# Nanobody swaps against Frankia alni YbeY

The target was endoribonuclease YbeY from Frankia alni.

Target sequence: MAVFVANESGANDVDEVRLTALARFVLDAMKVNPLAELSVMLVEEKAMADLHVRYMGEEGPTDVLSFAQDDAFDASWSESVDDDPTTLLGDVVLCPDVARRQAEQAGHSHERELHLLCTHGILHLLGYDHAEPDEEREMWKIQNKLLASWDTAVKAAGGKRPAGGADGADGAGEPGPTAAR

Starting nanobody, numbered sequentially along the chain: EVQLVESGGGLVQPGGSLTLSCAASGFSVSLAALAWYRQAPGKKRELVAGIYFNGRTYYMDSVKGRFTISRDNAKNSVYLQMNSLRAEDTAVYYCATQDYIDGRLQPVWGQGTLVTVSS

Predicted starting complex, target first:
Amino acid sequence: MAVFVANESGANDVDEVRLTALARFVLDAMKVNPLAELSVMLVEEKAMADLHVRYMGEEGPTDVLSFAQDDAFDASWSESVDDDPTTLLGDVVLCPDVARRQAEQAGHSHERELHLLCTHGILHLLGYDHAEPDEEREMWKIQNKLLASWDTAVKAAGGKRPAGGADGADGAGEPGPTAAR
Amino acid sequence: EVQLVESGGGLVQPGGSLTLSCAASGFSVSLAALAWYRQAPGKKRELVAGIYFNGRTYYMDSVKGRFTISRDNAKNSVYLQMNSLRAEDTAVYYCATQDYIDGRLQPVWGQGTLVTVSS
Repeated sequence: MAVFVANESGANDVDEVRLTALARFVLDAMKVNPLAELSVMLVEEKAMADLHVRYMGEEGPTDVLSFAQDDAFDASWSESVDDDPTTLLGDVVLCPDVARRQAEQAGHSHERELHLLCTHGILHLLGYDHAEPDEEREMWKIQNKLLASWDTAVKAAGGKRPAGGADGADGAGEPGPTAAR
Repeated sequence: EVQLVESGGGLVQPGGSLTLSCAASGFSVSLAALAWYRQAPGKKRELVAGIYFNGRTYYMDSVKGRFTISRDNAKNSVYLQMNSLRAEDTAVYYCATQDYIDGRLQPVWGQGTLVTVSS
């Protein structure tokens, strides 16, 4: 499966290789078609605000936006792509500046917040939603399980455990309000 | 206001080439998904090619290897390079994007540019 990460945000504190690895981990854990394609784009605040208004009708920047394949163009596009063996999931757009502020408020790393938001955005592309309380609880449960599994995989691969802080930071990662459809 | 203006259509012989242009205003093409559609007389409008936010591209089967979609962020424009043109490529070509209108995402179309491939 193909995950493409593009950094159009100007941020230089994002490990794009690890973000790509996280996205692949989530897709594999969710048993997504191996031919699936995902785009992850990092954008600056102004660009996110422009996307938020144009695609969701809401003003101001947000932390993550998801654009499913069938939301990008009209129904004839979707029918054409459905016959293609390559399945496009869509796009996840992240704003590192918003994520950084949310991470500070939540008491965990900037990277942890980006990983939370990216996972959240992928779940939206897979059809999960949080419009109703039951849907929100199910999505949250899956998201937390995925992130816990990711943390375990990273630690097993020899990741460095910070003194006194890492486990507490992992529990603070509720996404802020998202404008993902 | 989101606007799209197509140009570059014309009469060309089979096997020939044309480049279509789509000038965008009201948004940045670098942060948008855009597509080329075409409509032949008496037929439904069909997707020809698309370009997504990250530059990823998609083509209908009949144009793969002959057509190339690209964008130029500095000119805020999207292009369709059409090579090895065939009579069945004759159509009005439309550039399209989406915008949030009346509470939902809807397509926004240009006026179109006519391509005629005449033997």

Every structure and outcome here came from a computational prediction, and none was measured in an assay.

## CDR2 and CDR3 around the target's strands and Trp77

The first design made F53L in CDR2, where Phe53 had rested against the target's Met41, Tyr55, Phe67 and Asp91. All told, the variant was predicted to bind more strongly, and it became the parent sequence. The pose shifted, with Leu53 touching target Met41, Leu51 and Phe67, while target Trp77 traded binder Leu47 and Tyr58 for Gln98 and Pro107. A smaller aliphatic side chain probably fitted this hydrophobic patch better.

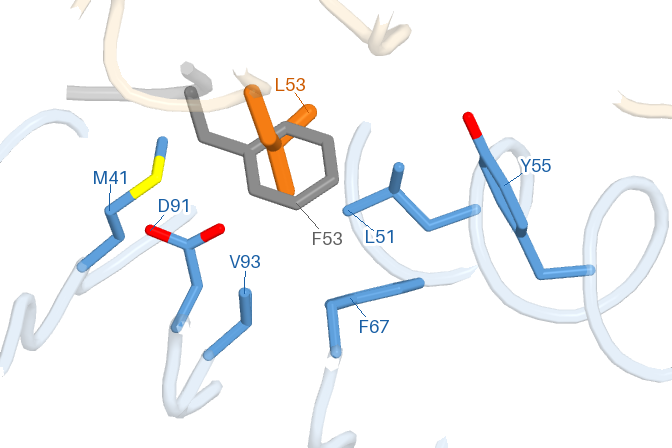
F53L beside target Met41, Leu51, Tyr55 and Phe67, with the old side chain gray, the new one orange and target residues blue. The close-ups each come from a single predicted structure, whose polar contacts are dashed; only those that persist from model to model count as bonds in the text.

Next came N54G/Q98E. Asn54 had hydrogen-bonded to target Ser39 and Asp91, while Gln98 in CDR3 had bonded to target Arg54 and Asp71 and touched Ala72 and Trp77. In the model, this variant engaged the target more strongly than the parent sequence did, and both swaps were kept. Gly54 bonded to Asp91 through its backbone, Glu98 only grazed the target, and binder Leu31 gained a backbone hydrogen bond to Arg54. Glycine may have let CDR2 settle more comfortably, though this design alone could not separate the swaps.

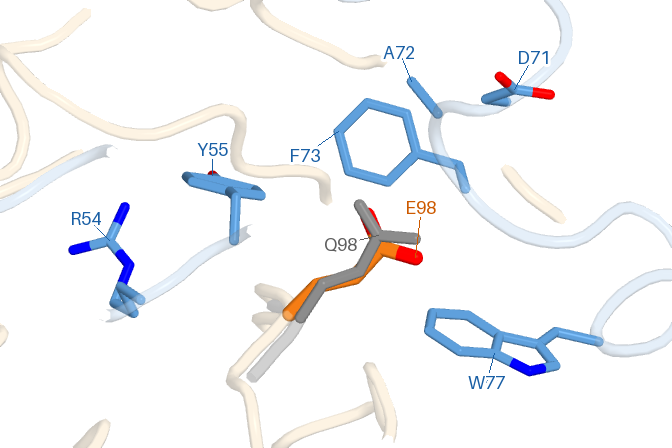
Q98E near target Arg54, Asp71, Phe73 and Trp77.

G54N/P107I replaced that glycine at target Asp91 along with CDR3's Pro107, which had no consistent partner. Given these swaps, the model expected greatly diminished binding, so neither was kept. Asn54 again bonded to target Ser39 and Asp91, and Ile107 brushed Asp74. The pose moved, and binder Leu31 and Ala33 lost their backbone bonds to target Arg54 and Tyr55, which may have outweighed the new contacts.

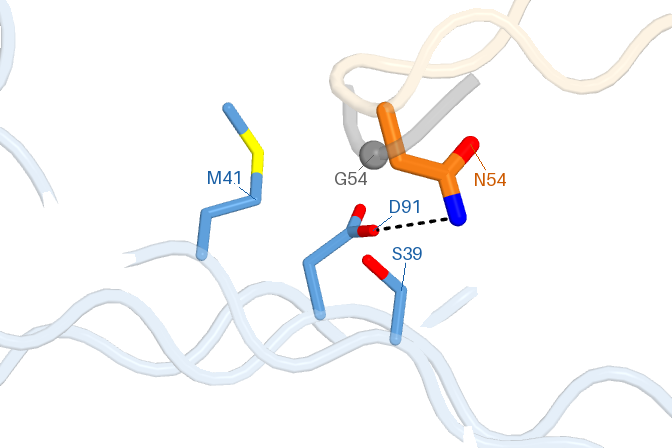
G54N with target Ser39, Met41 and Asp91.

Y58V/P107I paired the same proline swap with one at CDR2's Tyr58, which had only skimmed target Asp82 and Asp84. Overall, predicted binding was stronger, and this became the parent sequence. Val58 lay against target Trp77 and Val81, and Ile107 against Phe73. Two largely idle positions now covered hydrophobic surface, a plausible source of the gain.

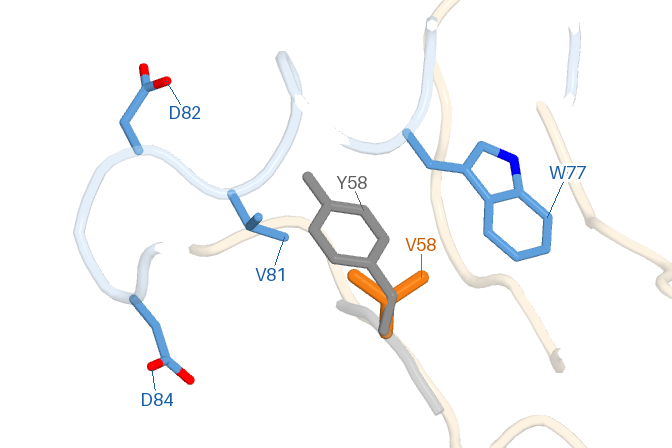
Y58V among target Trp77, Val81, Asp82 and Asp84.

L53D/A96F changed Leu53, seated on target Met41, Leu51, Phe67 and Asp91, and CDR3's Ala96, which scarcely reached Phe73. The modelled variant engaged the target far less strongly than the parent sequence did and was dropped. No reliable pose emerged, so the new contacts were unknown. A carboxylate in a greasy patch beside Asp91 would probably be costly, but the added bulk at 96 could also have interfered.

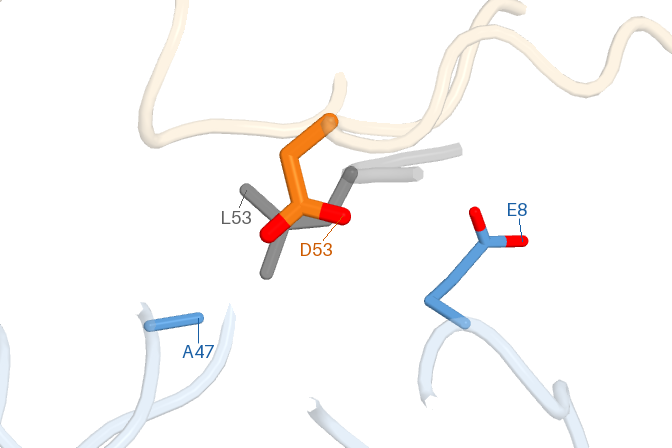
L53D with target Glu8 and Ala47, the old binder superimposed on the new pose.

G54F put an aromatic ring where glycine had offered only its backbone to target Asp91. With this swap, the model expected much weaker binding, and the parent sequence stood. Phe54 reached target Met41, Asp91 and Val93, but binder Leu53 lost Met41 and binder Arg56 lost its salt bridge to Glu37, pairing with Glu79 instead. The ring seemed to gain its contacts at its neighbours' expense.

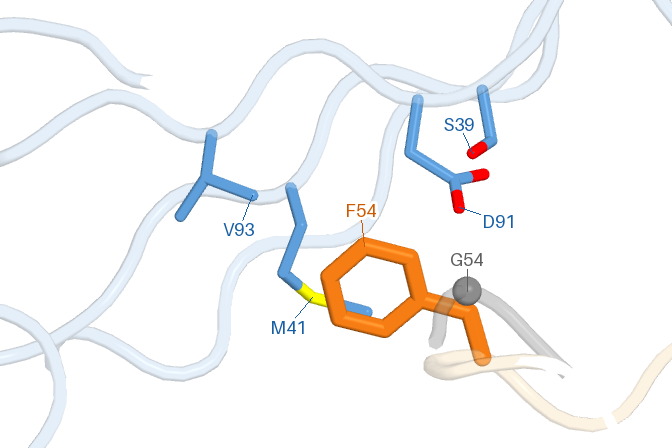
G54F with target Ser39, Met41, Asp91 and Val93.

Y52R replaced a CDR2 tyrosine that had hydrogen-bonded to target Gln69 and leaned on Trp77 and Leu88. On balance, the variant was predicted to bind more weakly and was set aside. Arg52 kept those partners, adding a salt bridge to target Asp91 and bonds to the backbone of Phe67, Ala68 and Gln69. However, binder Arg56 lost its Glu37 salt bridge and binder Ala35 lost Trp77. Those losses, plus the cost of stripping water from a charge, may have outweighed the added bonds.

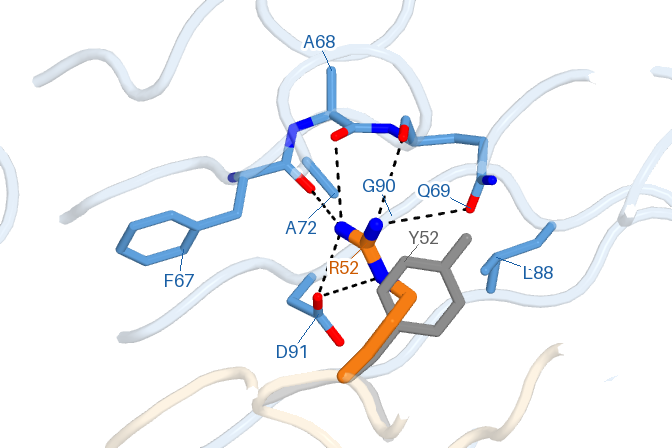
Y52R with target Phe67, Ala68, Gln69, Leu88 and Asp91.

## The loops around target Arg54, Phe73 and Glu37

A35Y/Y100W enlarged CDR1's Ala35, which had touched target Phe73 and Trp77, and CDR3's Tyr100, which had bonded backbone to backbone with target Arg54 and covered Met56 and Gly57. As computed, the variant engaged the target less strongly than the parent sequence did, and it was not kept. Trp100 preserved those contacts and added target Tyr55, whereas Tyr35 found no stable partner and binder Tyr52 lost Trp77. Crowding near Trp77 was a reasonable suspect, although neither swap was tested alone.

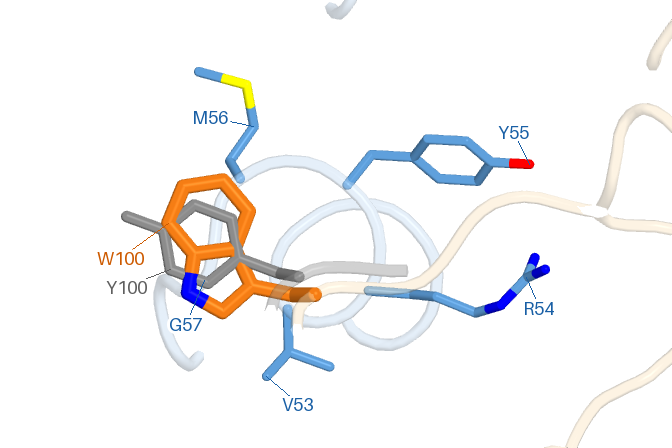
Y100W along target Arg54, Tyr55, Met56 and Gly57.

L31I/I107P altered CDR1's Leu31, which had touched target Ala47 and Leu51 and bonded to Arg54, and Ile107, which had sat on Phe73. Given this pair, the model expected diminished binding, so the parent sequence stayed. Ile31 kept the packing but lost the backbone bond, and Pro107 hardly reached Phe73. Either loss could have accounted for the decline.

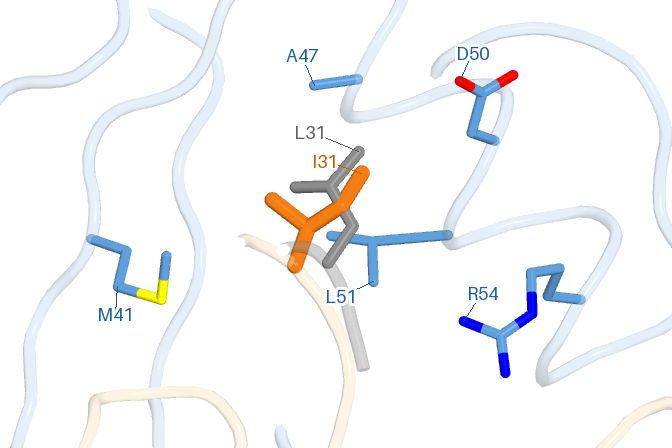
L31I near target Ala47, Leu51 and Arg54.

R56L/T97Y swapped CDR2's Arg56, which had paired with target Glu37 and rested on Leu88, and CDR3's Thr97, at the fringe of Phe73. All told, predicted binding was far weaker, and both swaps were discarded. The model could not place this binder with confidence. Removing the salt bridge was one possible cause, and forcing a large ring into the base of CDR3 was another.

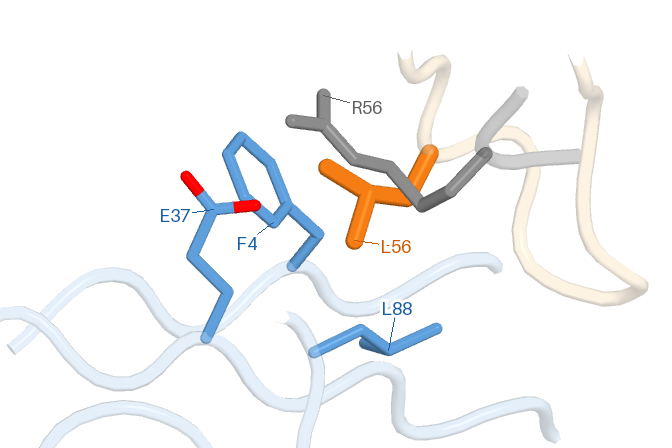
R56L with target Phe4, Glu37 and Leu88.

D99W changed a CDR3 aspartate that had lain against target Arg54. The variant was predicted to engage the target less strongly than the parent sequence did, so Asp99 remained. Trp99 still touched Arg54, but binder Leu31 and Leu53 both lost target Leu51, with Leu31 picking up Met41 and Val43. That rearrangement may have hurt, as may removing a negative charge beside the arginine.

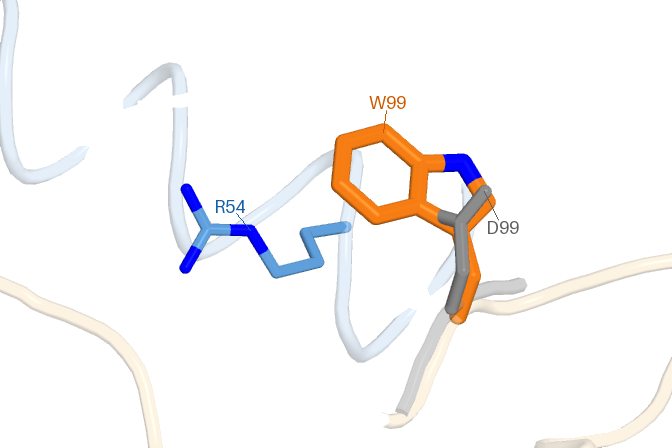
D99W beside target Arg54.

L34F enlarged a CDR1 residue that had made only glancing contact with target Phe73 and Trp77. Here the model expected essentially unaltered binding, and the swap was not carried forward. Phe34 was just as peripheral, and the packing gained and lost elsewhere apparently cancelled out.

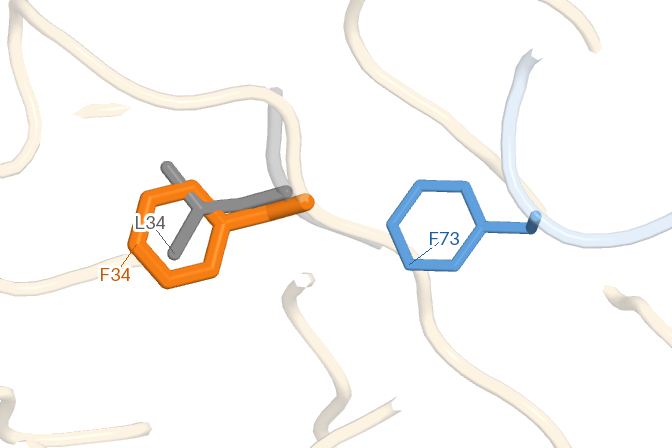
L34F near target Phe73.

G54N/Y100F changed the glycine at target Asp91 and removed the hydroxyl from Tyr100, the partner of target Arg54, Met56 and Gly57. Taken together, the swaps gave much weaker predicted binding and were dropped. Phe100 retained the tyrosine's contacts, while Asn54 bonded to target Gln69 and touched Asp91. Nearby, binder Tyr52 lost Leu88 and Leu53 lost Leu51. This suggested a disturbed CDR2, without excluding a role for the missing hydroxyl.

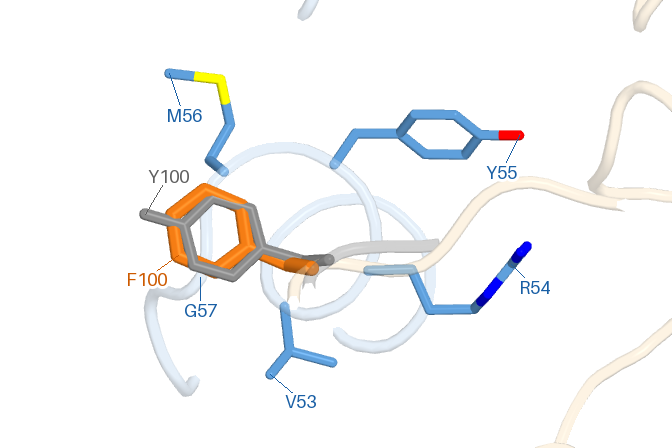
Y100F along target Arg54, Tyr55, Met56 and Gly57.

E98Q restored the starting glutamine where Glu98 had by now come to rest on target Phe73 and bond to its backbone. In the prediction, the variant engaged the target about as strongly as the parent sequence did, and Glu98 stayed. Gln98 kept the packing without that bond, and binder Arg56 gained a bond to the backbone of target Thr86. The charge at 98 seemed unimportant, pointing to glycine as the likelier source of the N54G/Q98E gain.

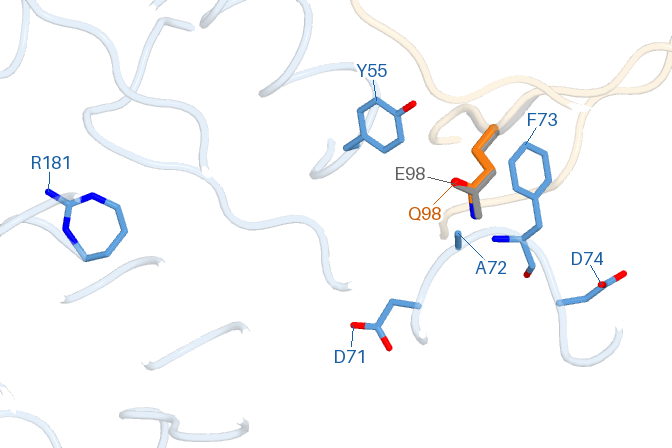
E98Q with target Asp71, Ala72, Phe73 and Asp74.

## CDR2 beside target Val81 and Asp91

V58Y returned tyrosine to the position where valine had touched target Trp77 and Val81. Given this swap, the model expected about the same binding, and Val58 was retained. Tyr58 lay against target Ser80 and Val81, so either residue could apparently use this surface. By inference, Ile107 had supplied most of the benefit of Y58V/P107I.

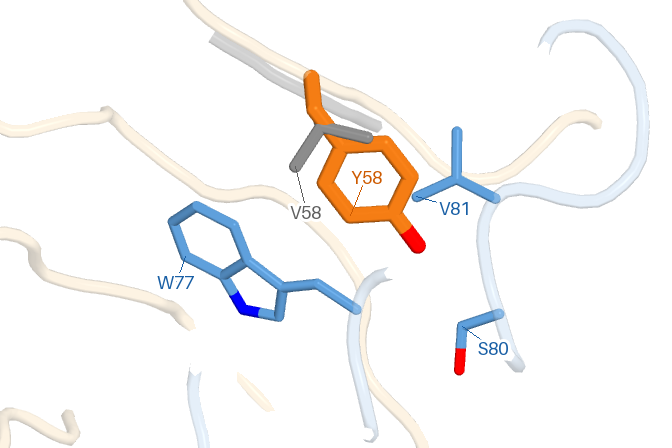
V58Y with target Trp77, Ser80 and Val81.

G54N was then made alone, at the glycine whose backbone bonded to target Asp91. Overall, the variant was predicted to bind more weakly and was not kept. Asn54 hydrogen-bonded to target Ser39 and Asp91, yet binder Leu31 lost Leu51 and Tyr52 lost Leu88. This isolated glycine's advantage and suggested that local hydrogen bonds did not repay the disturbed packing around them.

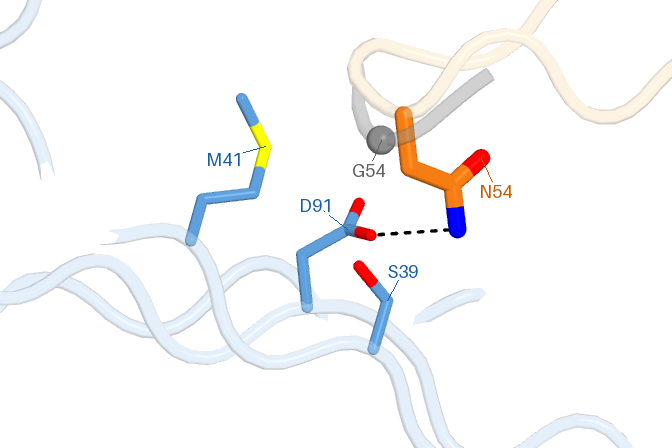
G54N beside target Ser39, Met41 and Asp91.

G54S placed a smaller polar side chain at the same spot by target Asp91. The modelled variant engaged the target less strongly than the parent sequence did, so glycine stayed. Ser54 bonded to Asp91, but binder Leu31 lost Leu51, Val58 lost Val81, and binder Asp61 approached the similarly charged target Asp84. Since serine, asparagine and phenylalanine all fell short, this turn probably needed glycine's small size or backbone freedom.

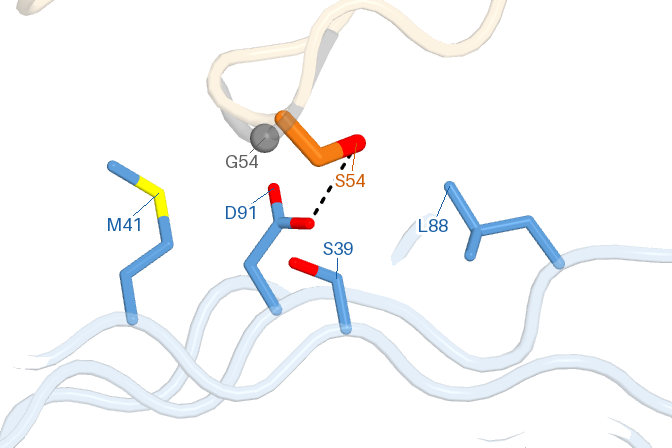
G54S with target Ser39, Met41, Leu88 and Asp91.

## The whole interface

The best design was the one produced by Y58V/P107I. It carried F53L/N54G/Y58V/Q98E/P107I relative to the start, had a confidently modelled interface, and was predicted to bind far more strongly than the starting nanobody.

Final sequence: EVQLVESGGGLVQPGGSLTLSCAASGFSVSLAALAWYRQAPGKKRELVAGIYLGGRTVYMDSVKGRFTISRDNAKNSVYLQMNSLRAEDTAVYYCATEDYIDGRLQIVWGQGTLVTVSS

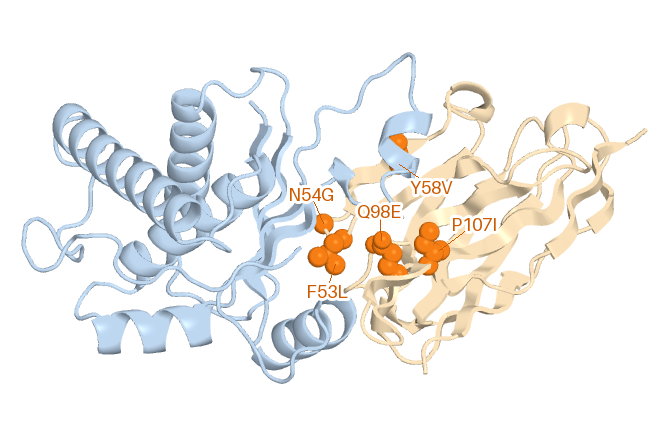
The final complex, with the target pale blue, the binder pale orange and side chains that differ from the start as orange spheres.

The clearest predicted preferences lay in CDR2: leucine at 53 for the target's Met41, Leu51 and Phe67 patch, glycine at 54 beside Asp91, and tyrosine over arginine at 52 against Gln69, Trp77 and Leu88. Less directly, the predictions favored a hydrophobic Ile107 on target Phe73. They also preferred Asp99 to tryptophan beside target Arg54, which binder Leu31 and Tyr100 held through backbone hydrogen bonds.

Keeping Leu31, a small Ala35 by target Trp77, and Arg56 opposite target Glu37 looked prudent, though that evidence came from paired swaps. Binder positions 34, 58 and 98 tolerated the alternatives tried. The predictions argued against a side chain at 54 and, more tentatively, against an acid at 53 or large rings at 35, 96 and 97. Above all, they disfavored swaps that added local contacts while unseating the neighbouring residues.